# Minibinder design against a ComF family protein

The target is a ComF family protein from an Acidimicrobiia bacterium.

Target sequence: MVGGALVVRGAFAHIGMAKRLVHDLKYRGLVGRVTALAPTMATNLPADAAVLVPVPRSVVRRLQLGIDPGLELALAVSGLTGLPVGRDLAPPLWRARHAGKGRDRRAPVRFTARRPSRSGTVIVDDVVTTGATLVAAHRALGPGVIGAITATSAGV

Starting binder sequence: SLDEEELRSKAIIMLLYIAGIYSEEEVKSLLSDNPDLADLIINNKEQYEKGSKEEKKEFVKVVVKYFRKKGSSKEKKIAEENKKIVMKAINQ

Folding the sequences together gives this model.
């Protein structure tokens, strides 16, 4: 058994133009911004990648903001690579809030997989910071996951 | 698009389900040709039931706002009527 570390590759540092492109996609619904991000994301795919599984936006956020950035990035990478997109993670209703503190209104993300992960599953998301979202996605999908790609990386 | 149609169906069916208009069995029957969506709605109700009053109210307000902006006349009416039922239940 290989140790449980998830290999994550961000295409760009989360600063400057790349940060603005992700912001435009995420909050302004400018879906065309994927054309600037997806080619570099695709170069980060492991050789045995077989299916792209986006991290879903919550139902509340999807209703508020109109688009799902993880899905749009996965579709753009799929268009460049021919890999299928599997919507294998069920969107939660909302992001839970931290009890009792009120400091950071975001709580740890939890996902439910719609189906067991296929061999060669690569998780796709817009931004990685701590990696907590990607770890939660990996835990839900199971052992078929071979890595993750993101448009930007903002943390250690 | 197809993703938007699924979102609309999920939002309205979810609202009716939390309002008590649909049972779990009725959700499964209505979505017999899309069992992934039926399972998602049932699982999302579990998250809803465990949510705080604030979380529940925000979800209901977001759904109603969505249909006020993008819904058919029928969908708008359904959303407004069931908002009243659900908000009353949340406040009890």
């Amino acid at each position: 058994m290989v140790g449980g570390a998830l290999v994550v590759r961000g295409a760009f540092a989360h600063i400057g133009m790349a940060k603005r492109l992700v912001h435009d996609l995420k909050y302004r619904g400018l879906v065309g911004r994927v054309t600037a991000l997806a080619p570099t994301m695709a170069t980060n795919l492991p050789a045995d990648a077989a299916v792209l599984v986006p991290v879903p936006r919550s139902v509340v956020r999807r209703l508020q903001l109109g688009i799902d950035p993880g899905l749009e990035l996965a579709l753009a990478v799929s268009g460049l690579t021919g890999l299928p997109v599997g919507r294998d993670l069920a969107p939660p209703l909302w992001r839970a809030r931290h009890a009792g503190k009120g400091r950071d209104r975001r709580a740890p993300v939890r996902f439910t997989a719609r189906r067991p992960s296929r061999s060669g599953t690569v998780i796709v998301d817009d931004v990685v910071t701590t990696g907590a979202t990607l770890v939660a996605a990996h835990r839900a999908l199971g052992p078929g996951v071979i890595g993750a790609i993101t448009a930007t990386s903002a943390g250690v | 698009s197809l993703d938007e149609e699924e979102l609309r169906s999920k939002a309205i069916i979810m609202l009716l389900y939390i309002a008590g208009i649909y049972s779990e069995e009725e959700v499964k029957s209505l979505l017999s040709d899309n069992p992934d969506l039926a399972d998602l709605i049932i699982n999302n109700k579990e998250q809803y039931e465990k949510g705080s009053k604030e979380e529940k109210k925000e979800f209901v307000k977001v759904v109603v706002k969505y249909f006020r902006k993008k819904g058919s006349s029928k969908e708008k009416k359904i959303a407004e009527e069931n908002k009243k039922i659900v908000m009353k239940a949340i406040n009890q």

All structures and shifts in binding described here come from computation, not from measurement.

## 1. V62P

Val62, in the binder's fourth helix, rests against the target's Val60, Leu63 and Gln64. If it were replaced by proline, binding would probably be severely compromised. No reliable bound structure emerges. Proline cannot donate a backbone hydrogen bond, so it likely distorts the helix at this contact. The starting design remains the incumbent.

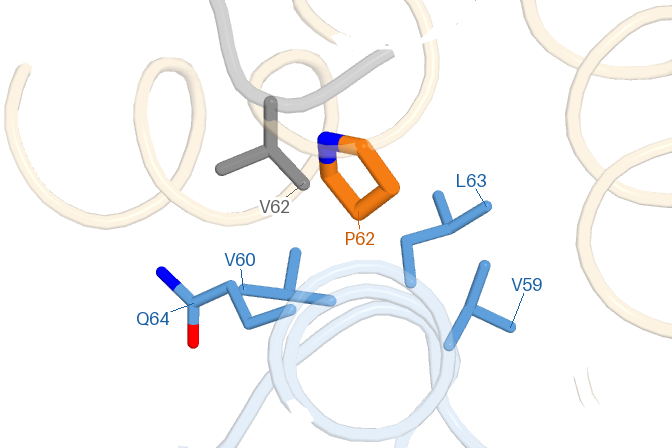
V62P overlaid on the earlier design's pose near Val60, Leu63 and Gln64, with the old side chain gray, the new one orange and target residues blue. Here and below, any dashes link polar atoms that lie close in one sampled model; some don't hold up in repeat predictions, and the text doesn't count them.

## 2. D3L

Asp3, in the binder's first helix, forms salt bridges with the target's Arg62 and Arg87. Honestly, the D3L mutant looks like an improvement in the prediction. Leu3 gives up those bridges and packs against the target's Leu71, while binder Lys10 slips from Val59 and binder Gln47 from Trp94. Covering a hydrophobic side chain may be worth more here than exposed charge pairs. D3L joins the incumbent.

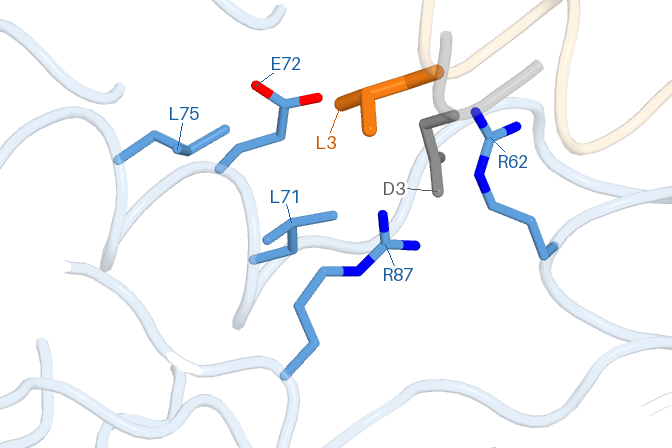
D3L among the target's Arg62, Leu71, Glu72 and Arg87.

## 3. G51A

Gly51 lies in a binder loop and only grazes the target's Trp94. The predicted affinity of G51A, set against the incumbent, comes out far behind, with no dependable docking. So slight a contact does not explain this. The loop may need a backbone conformation that glycine adopts most easily. Gly51 stays.

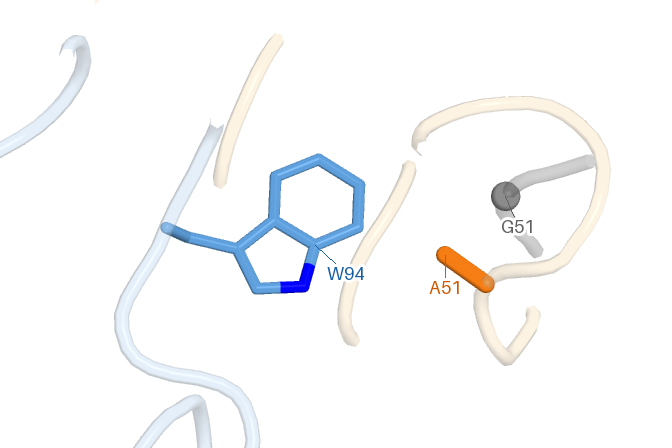
G51A beside the target's Trp94.

## 4. E55Y

Glu55, in the binder's fourth helix, lies against the target's Trp94. With tyrosine in its place, binding would probably be much weaker. The mutant has no trustworthy placement on the target. Although aromatic rings often pair well, this spot may suit a slimmer, more flexible side chain. The incumbent stands.

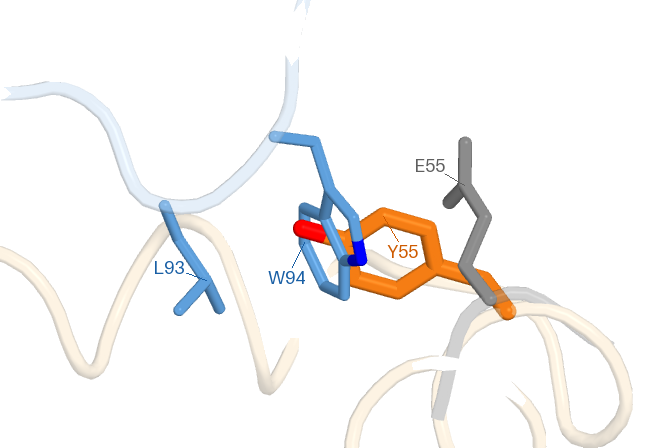
E55Y overlaid on the earlier design's pose near the target's Leu93 and Trp94.

## 5. E6Q and L40I

The binder's Glu6, in the first helix, pairs with the target's Arg87, and Leu40, in the third, touches Ala90, Pro91 and Arg114. As modelled, this mutant looks like a big step backward.

Neutral Gln6 finds no lasting partner, Ile40 loses Ala90, and binder Leu3 leaves Leu71. Binder Ala11 picks up Leu63, and Gln47 and Tyr48 pick up Trp94, evidently without compensating. The lost salt bridge and the altered packing are both plausible causes, and neither change is kept.

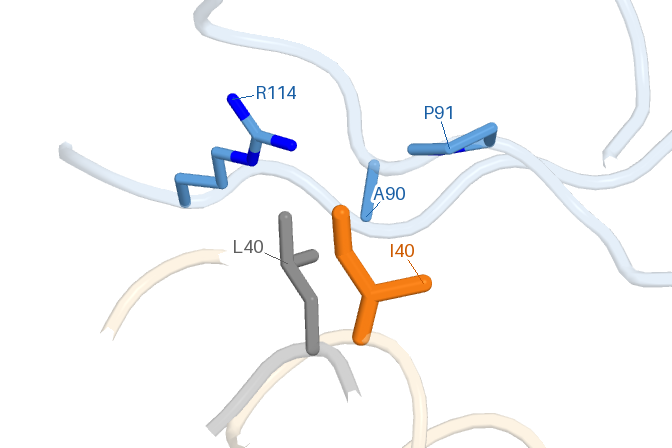
L40I facing the target's Ala90, Pro91 and Arg114.

## 6. E4W and G51Y

Glu4, in the binder's first helix, brushes the target's Arg62, much as loop residue Gly51 brushes Trp94. Against the incumbent, the mutant's computed affinity falls far short, and no credible complex forms. Losing glycine could be enough, given G51A, so the effect of Trp4 is unknown. Both changes are dropped.

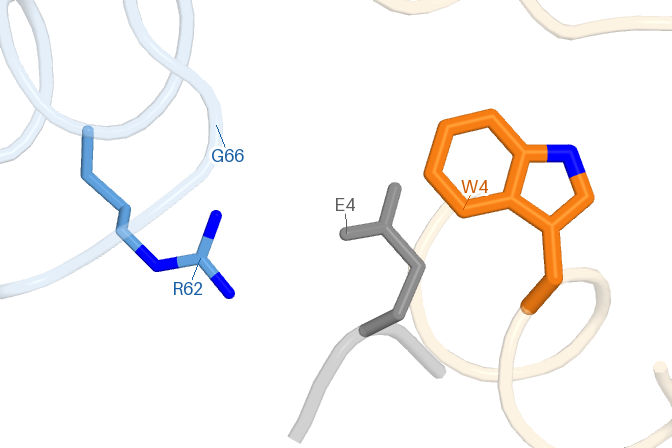
E4W overlaid on the earlier design's pose near the target's Arg62 and Gly66.

## 7. E4Q and V62F

The binder's Glu4 again starts at the edge of the target's Arg62, and its Val62 sits on Val60, Leu63 and Gln64. If both changes were made, binding would probably suffer badly. The binder's position becomes uncertain. Phenylalanine may overfill a space that fits valine, though the loss of charge at position 4 could also contribute. The incumbent is unchanged.

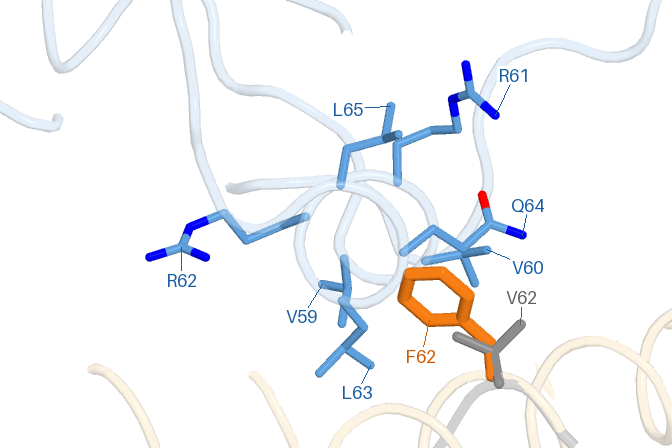
V62F overlaid on the earlier design's pose near the target's Val60, Leu63 and Gln64.

## 8. L7W and L40D

Leu7, in the binder's first helix, contacts the target's Arg62 and Leu63, while binder Leu40 lies on Ala90, Pro91 and Arg114. This mutant looks like a step forward in predicted binding.

Trp7 spreads over Val59 and Arg62, and binder Ala11 gains contact with Leu63. Asp40 trades leucine's packing for a salt bridge to Arg114. A broad ring suits a surface of valine and arginine, and a carboxylate complements arginine's charge, but their contributions cannot be separated. Both enter the incumbent, alongside D3L.

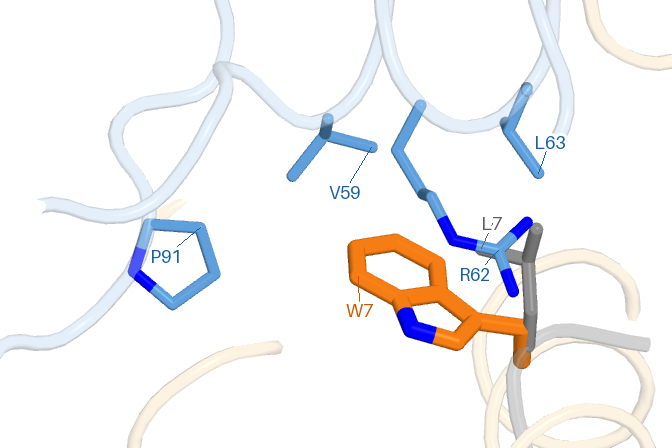
L7W among the target's Val59, Arg62, Leu63 and Pro91.

## 9. Q47Y and E55W

Gln47, in the binder's third helix, packs against the target's Leu93 and hydrogen-bonds to its backbone. Binder Glu55 leans on Trp94. The mutant's expected affinity trails the incumbent's by a wide margin, and no convincing bound arrangement appears. Tyr47 may forfeit the hydrogen bond, and Trp55 repeats the aromatic bulk of E55Y. Either could be responsible, and both are discarded.

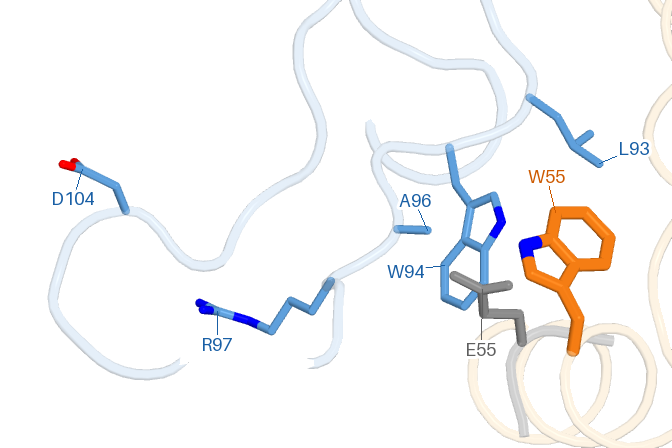
E55W near the target's Leu93, Trp94 and Arg97.

## 10. Y48F

Tyr48, in the binder's third helix, packs against the target's Trp94. If it became phenylalanine, binding would probably be about the same. Phe48 keeps Trp94 and also reaches Leu93, suggesting that the ring makes the contact and the hydroxyl adds little. The incumbent retains tyrosine.

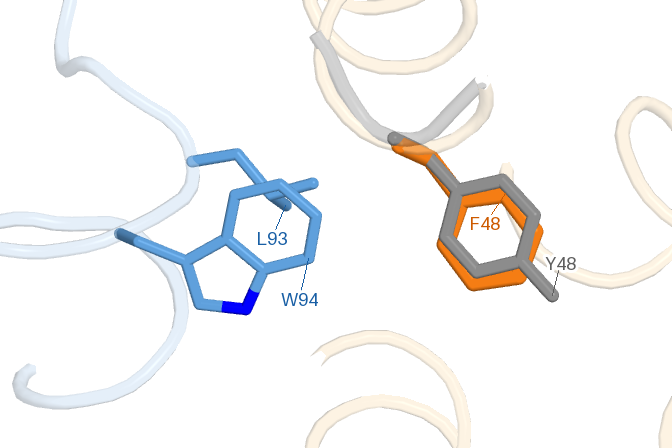
Y48F beside the target's Leu93 and Trp94.

## 11. K10L and G51R

Lys10, in the binder's first helix, skims the target's Val59 and Pro91, and binder Gly51 skims Trp94. Honestly, the prediction makes this mutant look like a major setback.

Leu10 packs on Val59 and Arg51 on Trp94, while binder Asp40 gains Pro91 and Phe59 gains Val60. However, binder Asn44 loses its hydrogen bond to Pro91, and Glu55 leaves Trp94. Replacing the loop glycine may have shifted its neighbors, although Leu10 cannot be excluded. Neither change carries forward.

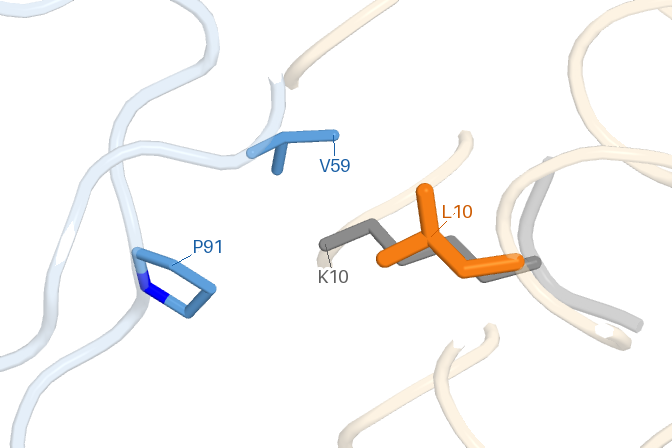
K10L near the target's Val59 and Pro91.

## 12. L3E and N44F

The binder's Leu3 touches the target's Leu71. Asn44, in the third helix, hydrogen-bonds to the backbone of Pro91 and packs on Leu93. In computed affinity, the mutant comes out behind the incumbent.

Glu3 still touches Leu71 and pairs with Arg62, but it sits close to the like-charged Glu72 of the target. Phe44 contacts Val59, Pro91 and Leu93 but cannot supply the side-chain hydrogen bond. Repulsion, the missing bond or both may outweigh the gains. The incumbent holds.

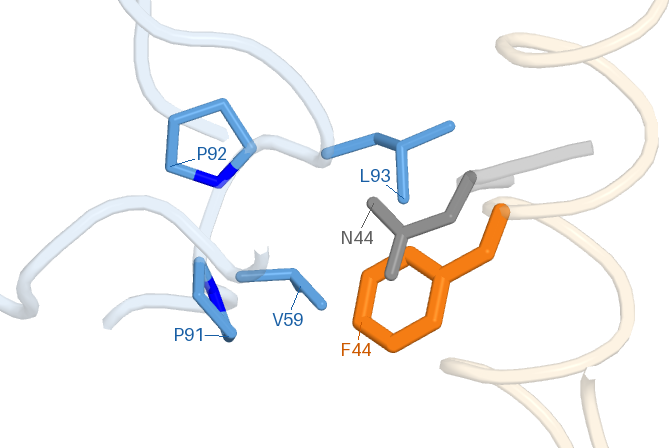
N44F among the target's Val59, Pro91, Pro92 and Leu93.

## 13. E55Y

This change now falls on an incumbent carrying Trp7 and Asp40, in which Glu55 still touches the target's Trp94. If tyrosine were introduced here, binding would probably be greatly reduced. Tyr55 does pack on Trp94 this time, so the contacts offer no clear explanation. The position seems to disfavor a bulky ring in either background, and Glu55 stays.

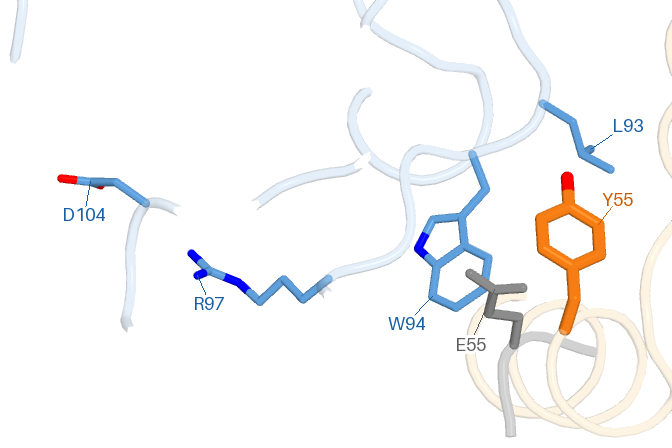
E55Y near the target's Leu93, Trp94, Arg97 and Asp104.

## 14. F59K

Phe59, in the binder's fourth helix, packs against the target's Leu93. As computed, F59K looks like a long step backward, with no well-defined binding mode. Lysine likely puts a charge where a hydrophobic surface is needed, and losing the ring may also loosen the binder's own packing. Phe59 is retained.

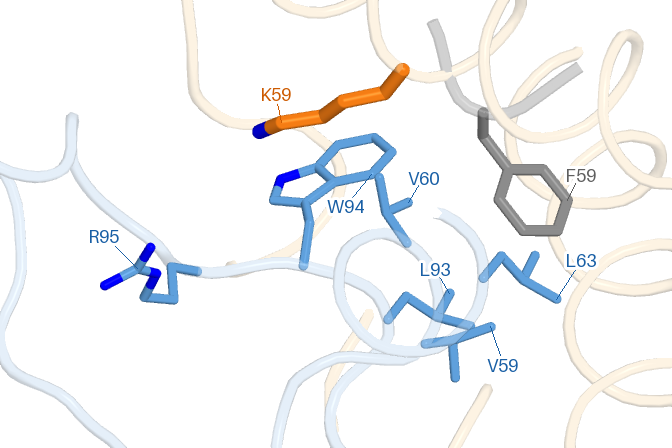
F59K among the target's Val60, Leu63, Leu93 and Trp94.

## 15. E55Q

The binder's Glu55 lies along the target's Trp94. The predicted affinity of E55Q comes out roughly even with the incumbent's. Gln55 preserves the contact with nearly the same shape and no charge. Taken with the aromatic mutants, this suggests that size and flexibility matter more here than charge. The incumbent keeps glutamate.

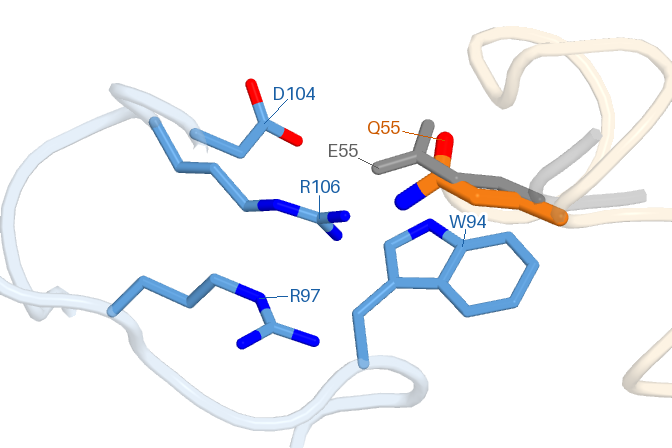
E55Q near the target's Trp94, Arg97 and Asp104.

## 16. E4D

In the incumbent, Glu4 of the first helix now forms a salt bridge with the target's Arg62. If it were shortened to aspartate, binding would probably be largely untouched. Asp4 keeps the bridge, though binder Ala11 loses contact with Leu63. Either acid appears able to reach the arginine, and the change is not adopted.

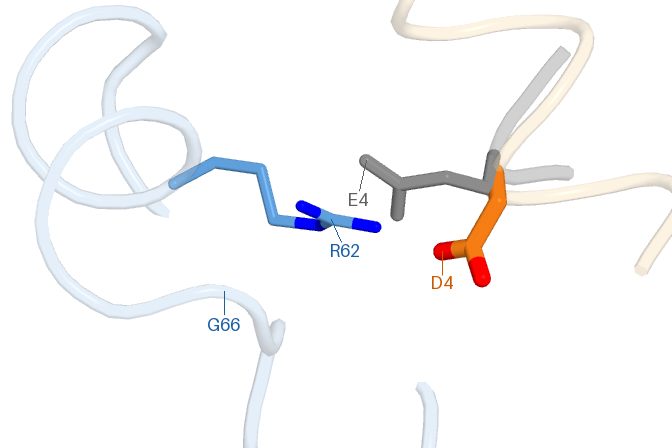
E4D near the target's Arg62 and Gly66.

## What this target wants from a binder

The best design is mutant 8, carrying D3L, L7W and L40D. It has a confidently modelled interface and is predicted to bind far better than the starting design.

Final binder sequence: SLLEEEWRSKAIIMLLYIAGIYSEEEVKSLLSDNPDLADDIINNKEQYEKGSKEEKKEFVKVVVKYFRKKGSSKEKKIAEENKKIVMKAINQ

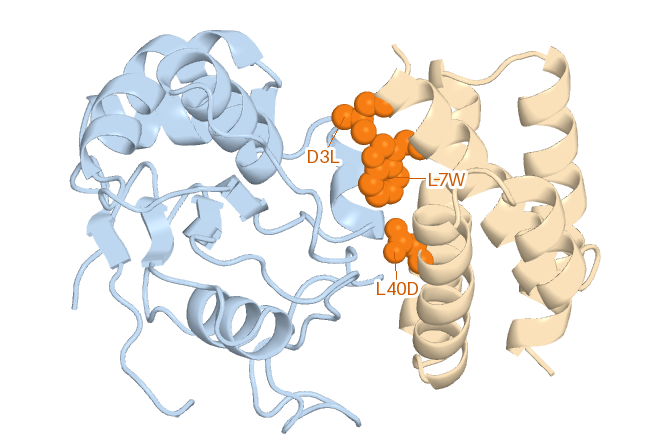
The final complex, with the target pale blue, the binder pale orange and side chains that differ from the start as orange spheres.

The predictions favor hydrophobic side chains over the target's helical patch. Binder Leu3 covers Leu71, Trp7 covers Val59 and Arg62, and Ala11, Val62 and Tyr66 gather around Leu63. On the target's loop, Leu93 is met by binder Met14 and Phe59, and Trp94 by a ring at position 48 (tyrosine or phenylalanine) and a slender side chain at 55 (glutamate or glutamine).

The favored design also has binder amides, Asn44 and Gln47, bonding to the backbone of Pro91 and Leu93. Its acids face target arginines: Glu4 with Arg62, Glu6 with Arg87, Asp36 with Arg115 and Asp40 with Arg114. Position 3, near the target's Glu72, fares better with leucine.

The predictions argue against replacing binder Gly51, or placing an aromatic at 55, lysine at 59 or proline at 62. Evidence from paired changes also cautions, less firmly, against bulk at 62, aromatics at 44 or 47, and neutralizing Glu6.